# Reading a minibinder's interface with an IraD/Gp25-like domain

The target is an IraD/Gp25-like domain-containing protein from Eubacteriales.

Target sequence: MDLSGIEISFNYGDSSEAERKEIIRNVQTLLTTPVGTCPLYRDFGLDVTYLDYPMDLAQNLFAVAAMEAVERWEPRVIVTEVTFEADANGHLKAKVVIANAR

Starting minibinder: SNEYKILLALLLNLRGGGGNYEVSESLIEVAKKILKKNPKAKKIFKKFIKEVAGDKVDAEDFDSLEEFFKGVSAKEFKKHAKKFIKIVKEN

Modelled complex:
């Protein structure tokens, strides 16, 4: 599965704009960083095991990986939905929806 | 191992809100193979399902699993996922 990008949508009712932007930036960085590629934080990032699997399995494994990464590294939010949209070239964009954990 | 991640991915897929909204037949087939060929994974998965859903949901009846997980909120699914991982680590 070859992702062309990851889009973060945040449904955040009473957070400041600054906090919302910080969280989106953190989640964007988190989900675009493969685990093991950050020298000072080797556990930081997204488990990319999904790359070893066919499209259908890969999408479901990405969703689990995203959920687990966000729980560990951005606990103010939780992943509520992960969907995929194919472009005309057959590349997929992941759409990750987050919400307040509380 | 990857097998436990695949079983967790199945549950998330059956929930409907954490990935594809359609039930994945290929994911079901892979999960069935894991449960058939790995008695330890089968025992762990059955223990987990009994703890979160009770005796009325059969861990090998994927229609029953779908009915139970369908509509489970993201917050509740997070609790279930944590329990599954804990059971895996203890066994």
């Amino acid at each position: 599965m070859d992702l062309s990008g990851i889009e973060i949508s945040f449904n955040y009712g009473d957070s400041s704009e600054a906090e919302r932007k910080e969280i989106i930036r953190n989640v964007q960085t988190l989900l675009t960083t493969p685990v093991g590629t950050c020298p000072l934080y080797r556990d930081f990032g997204l488990d990319v095991t999904y790359l070893d699997y066919p499209m259908d399995l890969a999408q479901n494994l990405f969703a689990v990986a995203a959920m687990e990464a966000v729980e560990r590294w951005e606990p103010r939010v939780i992943v509520t939905e992960v969907t995929f949209e194919a472009d005309a070239n057959g590349h997929l964009k992941a759409k990750v929806v987050i919400a307040n954990a509380r | 191992s990857n097998e436990y991640k695949i079983l967790l991915a199945l549950l998330l897929n059956l929930r409907g809100g954490g990935g594809n909204y359609e039930v994945s037949e290929s994911l079901i087939e892979v999960a069935k193979k894991i449960l058939k060929k790995n008695p330890k994974a089968k025992k762990i998965f059955k223990k987990f399902i009994k703890e979160v859903a009770g005796d009325k949901v059969d861990a090998e009846d994927f229609d029953s699993l779908e009915e139970f997980f369908k509509g489970v909120s993201a917050k509740e699914f997070k609790k279930h996922a944590k329990k599954f991982i804990k059971i895996v680590k203890e066994n």

All structures and binding effects here are computed rather than measured, so they may be mistaken.

## Helices 1 and 2 and the loop between them

Binder L27, in helix 2, rests against target L57 and N60. With the starting design as the reference, what does L27->V do?

Result: The modelled interface deteriorates sharply, and the variant has no reliable bound position. Valine is also hydrophobic but shorter, so leucine's reach probably matters here.

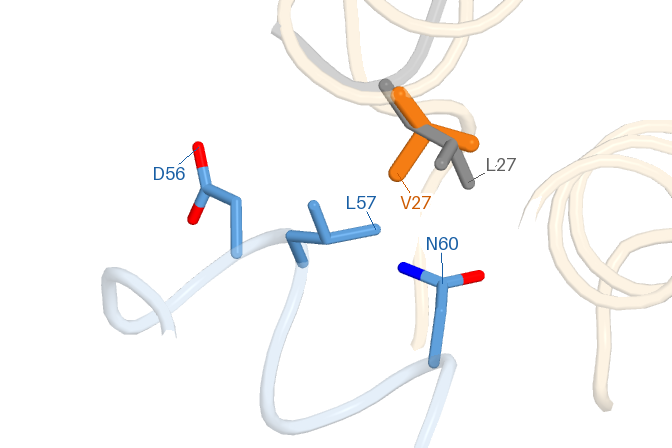
L27->V beside target D56, L57 and N60, with the old side chain gray, the new one orange and target residues blue. Only one of the repeated predictions is pictured each time, with dashes for its possible hydrogen bonds; the description keeps to bonds found in a majority of the models.

Binder G17, in the loop, grazes target T80, E81 and V82. What comes of adding a side chain with G17->L?

Result: The mutation is predicted to weaken binding greatly. Leucine only brushes target T80 and E81, and so small a change in contacts does not explain the loss.

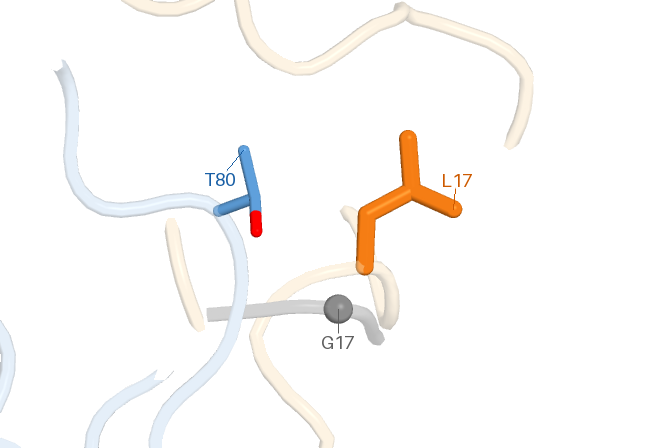
G17->L near target T80.

In helix 1, binder N13 lies against target N60 and hydrogen-bonds to it. How does N13->M fare?

Result: Predicted binding is far weaker. Methionine hardly meets target N60, and binder I6 loses its packing against target Y53. The likely cause is the loss of a compact amide that both fits and bonds to its partner.

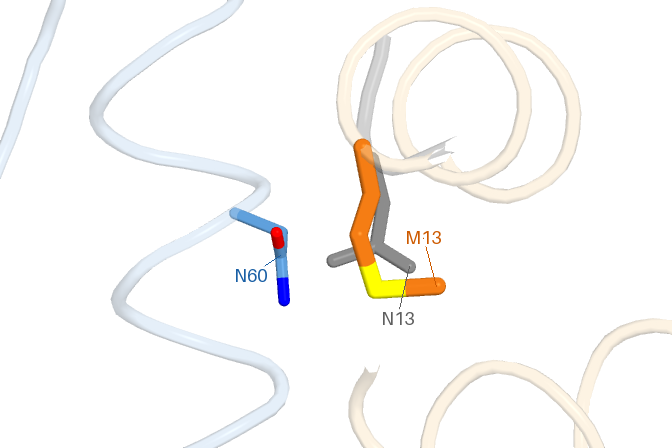
N13->M beside target N60.

Binder S24, in the loop, forms a hydrogen bond with target D56. What happens with another polar residue, S24->Q?

Result: The modelled interface deteriorates badly, leaving no dependable placement for the binder. Glutamine can donate hydrogen bonds too, but may be too long for this spacing.

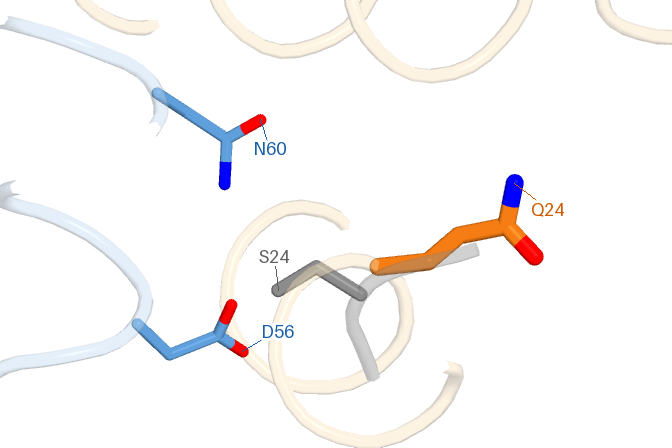
S24->Q, overlaid on the reference pose, with target D56 and N60.

Early in helix 1, binder N2 hydrogen-bonds to target Y53. What if N2->Y puts an aromatic ring there?

Result: Binding is predicted to weaken severely. The arrangement of the complex becomes uncertain, perhaps because the ring cannot fit where the small amide does.

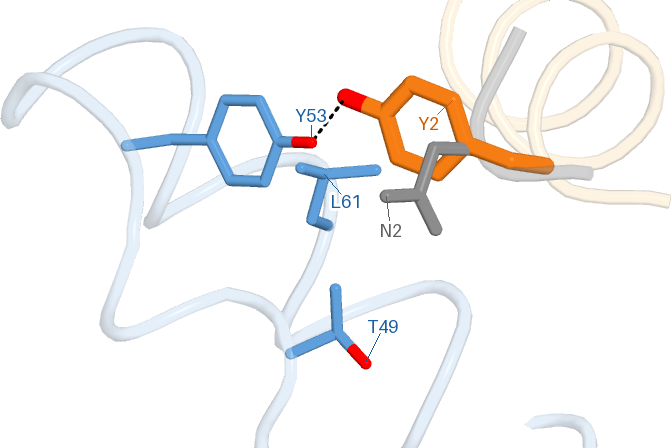
N2->Y with target T49, Y53 and L61.

Binder N20, in the loop, has no lasting contact with the target. How does the hydrophobic substitution N20->I compare?

Result: The modelled interface deteriorates, even though isoleucine now lies against target N60 and F84. The loop may pay for those contacts by giving up a shape that asparagine adopts more easily.

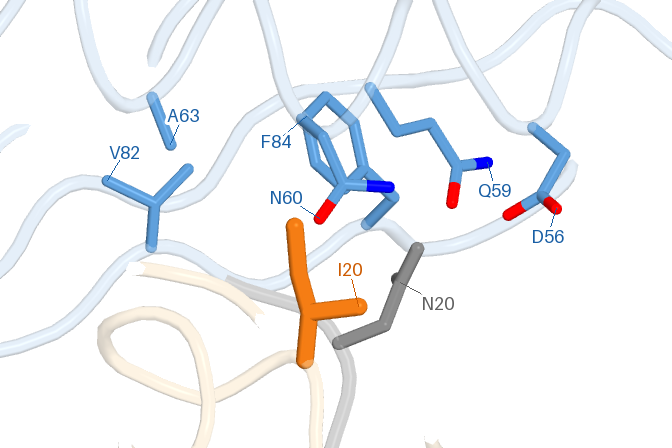
N20->I with nearby target residues, including N60 and F84.

## Helix 5 alongside helices 1 and 2

Binder K82, in helix 5, leans on target E71 and forms a salt bridge with it. What does K82->R change?

Result: Predicted binding stays about the same. Arginine keeps both the packing and the salt bridge, suggesting that either positive side chain serves. The starting design remains the reference.

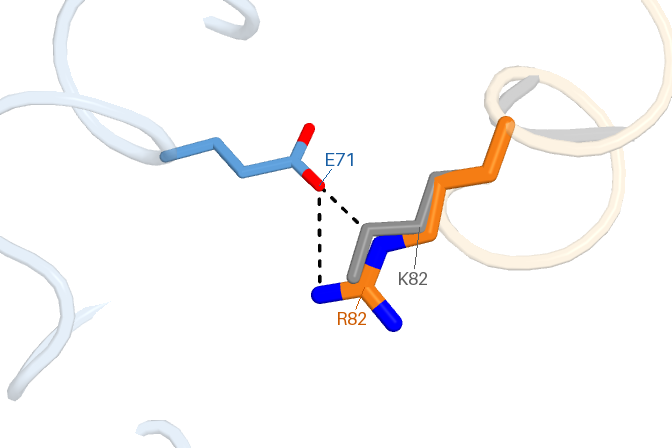
K82->R beside target E71.

Binder I6 in helix 1 contacts target Y53, binder S26 in helix 2 hydrogen-bonds to target D56, and binder K75 in helix 5 rests on target I78. What is the joint effect of I6->L/S26->H/K75->F?

Result: The modelled interface improves, and this variant becomes the reference. Each position keeps its partner and adds packing: L6 against target L61, H26 against target D56 and L57, and F75 against target A101. Binder S24 loses its hydrogen bond to target D56. Broader packing plausibly outweighs that loss, but no single mutation can take the credit.

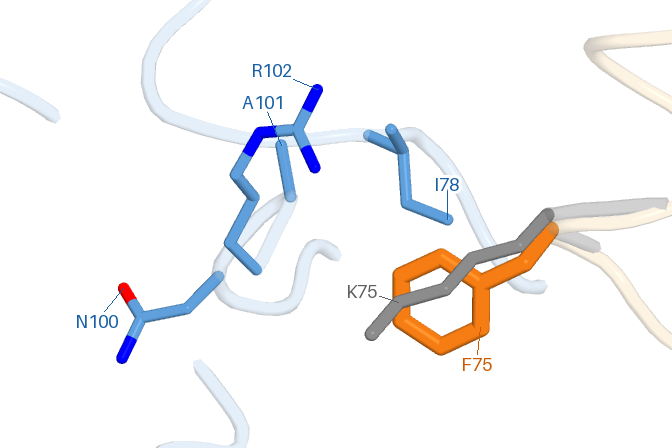
K75->F with target I78, N100, A101 and R102.

Binder I85, in helix 5, only skims target E68. Where does I85->R lead?

Result: The mutation is predicted to strengthen binding and joins the reference. Arginine lies along target E68 and forms salt bridges with both it and target E71. Meanwhile, binder K5 trades its bridge to target E68 for a hydrogen bond to target T49. A long, positive side chain probably suits this acidic patch better than a hydrophobic one.

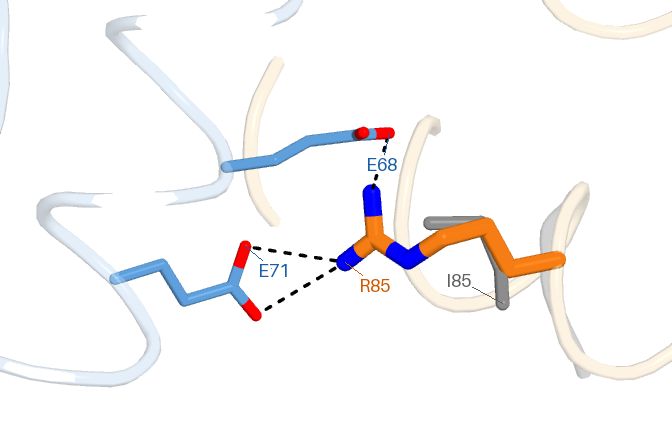
I85->R beside target E68 and E71.

## The loop and helix 5

In this reference, binder G17 lightly touches target T80 and E81. What does the aromatic substitution G17->F do to the interface?

Result: The modelled interface is essentially as good as before, and the reference keeps glycine. Phenylalanine settles against target A63, while binder V30 loses contact with target L57, so gain and loss may cancel. Bulk alone seems not to explain the earlier leucine result.

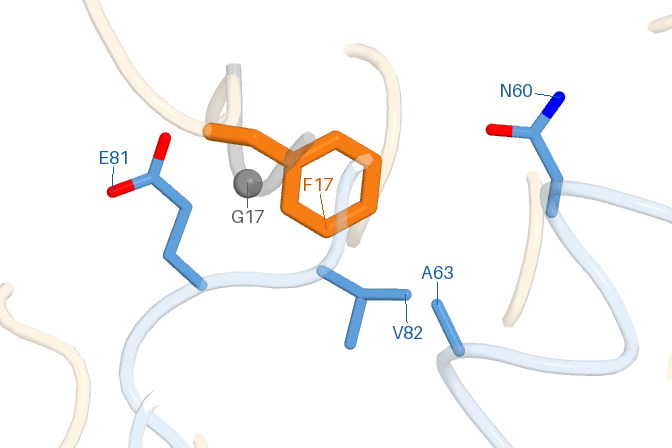
G17->F among target N60, A63, E81 and V82.

Three binder loop residues make only glancing contacts: G17 with target T80 and E81, Y21 with target Q59 and N60, and S24 with target D56 and N60. How does G17->L/Y21->A/S24->R turn out?

Result: Predicted binding weakens greatly. L17 packs against target E81 and V82, but neither A21 nor R24 holds a steady contact. Among other shifts, binder V23 meets target D56 and binder V30 leaves target L57. The loop may be rearranging, though the blame cannot be divided among the mutations.

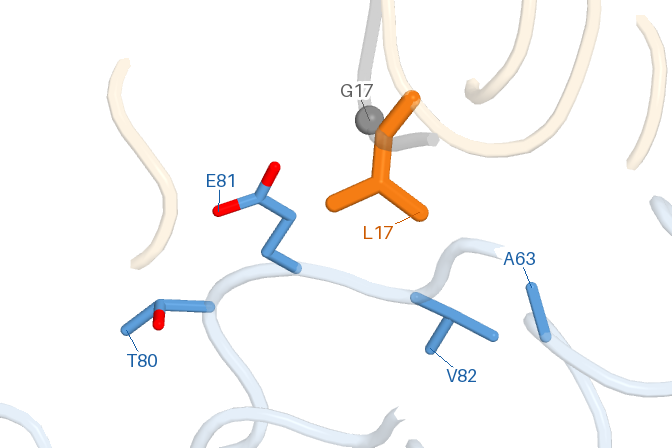
G17->L with target A63, T80, E81 and V82.

Binder A74, in helix 5, sits against T80 on a target strand. What follows from A74->D?

Result: The modelled interface deteriorates. Aspartate still touches target T80, so contacts alone give no explanation. One possibility is the cost of partly burying a charge without a partner.

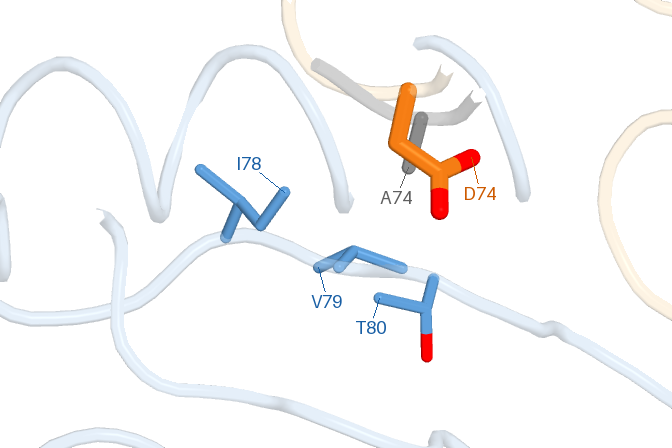
A74->D beside target I78, V79 and T80.

In the current reference, binder K82 makes only faint contact with target E71. What if K82->Y removes its charge?

Result: There is little change in predicted binding, and lysine stays. Tyrosine's contact with target E71 is just as faint. Together with the arginine variant, this suggests a tolerant position.

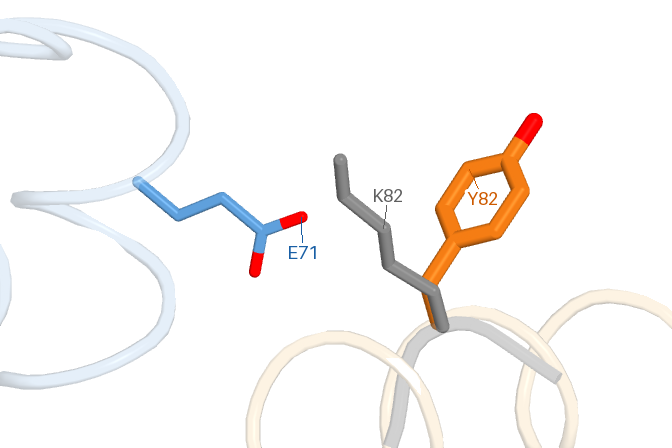
K82->Y near target E71.

## Helices 1 and 2 against the target's helix

Binder L12, in helix 1, covers target A63 and V64. How does the larger side chain of L12->Y fare?

Result: The modelled interface improves, and the mutation is carried into the reference. Tyrosine keeps both contacts and extends to target M67. Elsewhere, binder H26 gains packing against target P54, while binder V30 parts from target L57. The ring probably covers this hydrophobic stretch more fully.

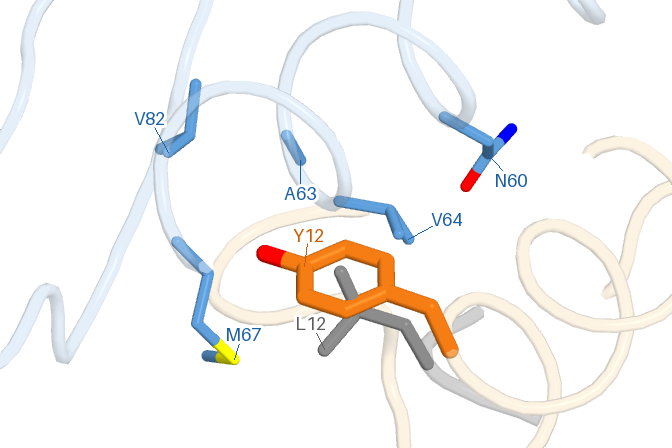
L12->Y with surrounding target residues, including A63, V64 and M67.

Binder N13 packs and hydrogen-bonds with target N60, binder N20 has no steady partner, and binder H26 lies across target P54, D56 and L57, bonding to the aspartate. What does N13->T/N20->K/H26->K bring?

Result: The combination is predicted to weaken binding sharply. T13 keeps the hydrogen bond but loses the packing, K20 finds no partner, and K26 retains only target L57. Lost fit at positions 13 and 26 is a plausible cause, although this variant cannot separate the effects.

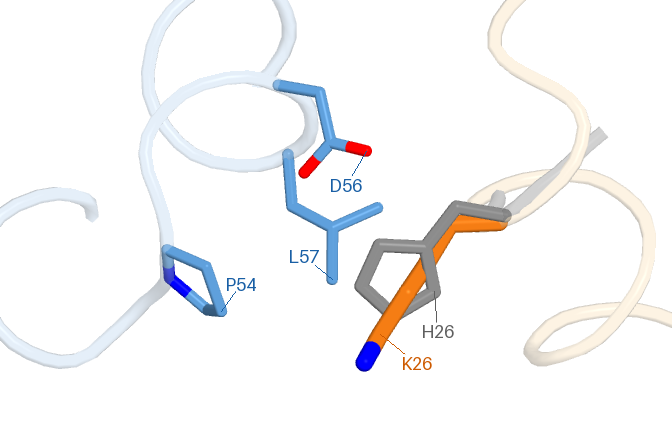
H26->K beside target P54, D56 and L57.

What if binder N13, with its hydrogen bond and packing to target N60, is changed alone through N13->Y?

Result: The modelled interface deteriorates by a wide margin. Tyrosine rests on target N60 and A63 without the hydrogen bond. Binder A9 loses target L61 and binder H26 loses target P54, although binder R15 gains a hydrogen bond to the backbone of target T80. As with methionine, a larger side chain seems a poor substitute for asparagine's close polar fit.

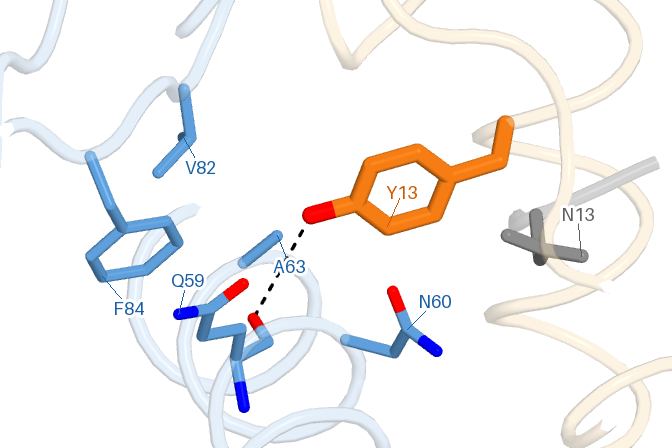
N13->Y with nearby target residues, including Q59, N60 and A63.

Binder A9, in helix 1, touches target N60 and L61. What is the effect of the extra methyl groups in A9->V?

Result: Binding is predicted to be much weaker, and no trustworthy bound arrangement emerges. The helices probably approach too closely here to admit a branched side chain.

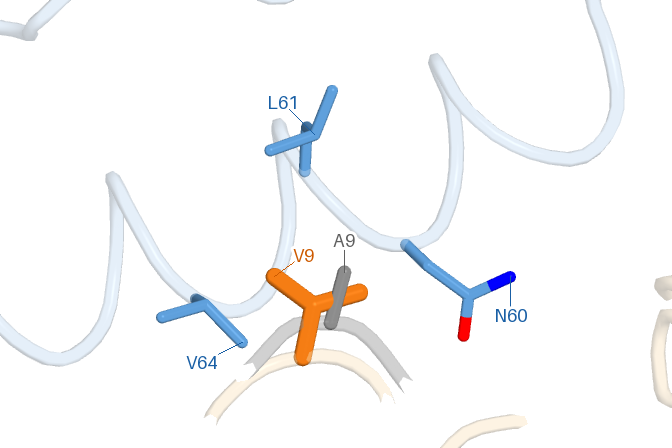
A9->V among target N60, L61 and V64.

Binder L6, also in helix 1, spans target Y53 and L61. What happens when L6->V shortens it?

Result: Predicted binding holds roughly level, so the reference keeps leucine. Valine retains target Y53 but not L61, and binder N2 loses its hydrogen bond to target Y53. Binder S24 and V30 regain their contacts with target D56 and L57, respectively, which may compensate.

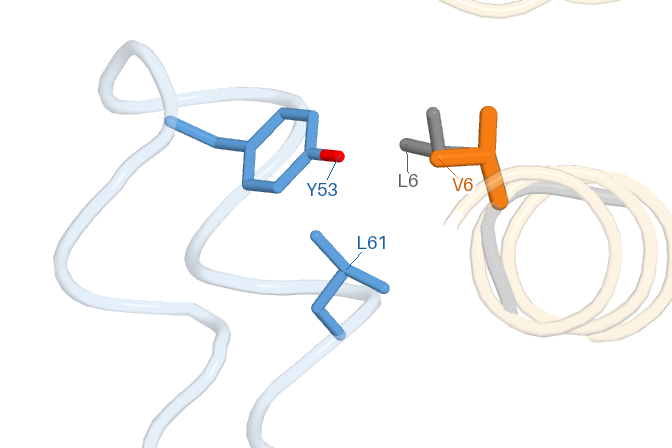
L6->V beside target Y53 and L61.

## The whole interface

The best design of the series carries I6->L/L12->Y/S26->H/K75->F/I85->R. Its interface is modelled with confidence, and it is predicted to bind far better than the starting design.

Final sequence: SNEYKLLLALLYNLRGGGGNYEVSEHLIEVAKKILKKNPKAKKIFKKFIKEVAGDKVDAEDFDSLEEFFKGVSAFEFKKHAKKFRKIVKEN

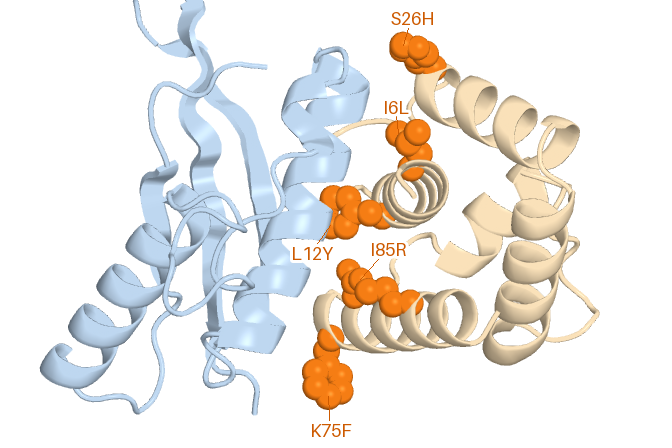
The final complex, with the target pale blue, the binder pale orange and side chains that differ from the start shown as orange spheres.

What does this target want from a binder? Along helix 1, the predictions favor a small polar N2 for target Y53, a tiny A9 against target N60 and L61, and an N13 amide that both packs and bonds with target N60. An aromatic Y12 suits the hydrophobic surface of target A63, V64 and M67, while binder position 6 accepts leucine or valine.

In helix 2, they favor the reach of L27 toward target L57 and N60. Binder H26 at target D56 also appears suitable, as does F75 of helix 5 at target I78, though their benefit is seen only jointly with L6. Elsewhere in helix 5, the predictions prefer a small, uncharged A74 beside target T80 and a positive R85 near target E68 and E71. Binder position 82 is more forgiving.

The predictions argue against bulk at binder positions 2, 9 and 13, a long side chain at 24, a shorter one at 27 and a negative charge at 74. They also disfavor leucine at 17 and isoleucine at 20, where added loop contacts bring no predicted gain in binding.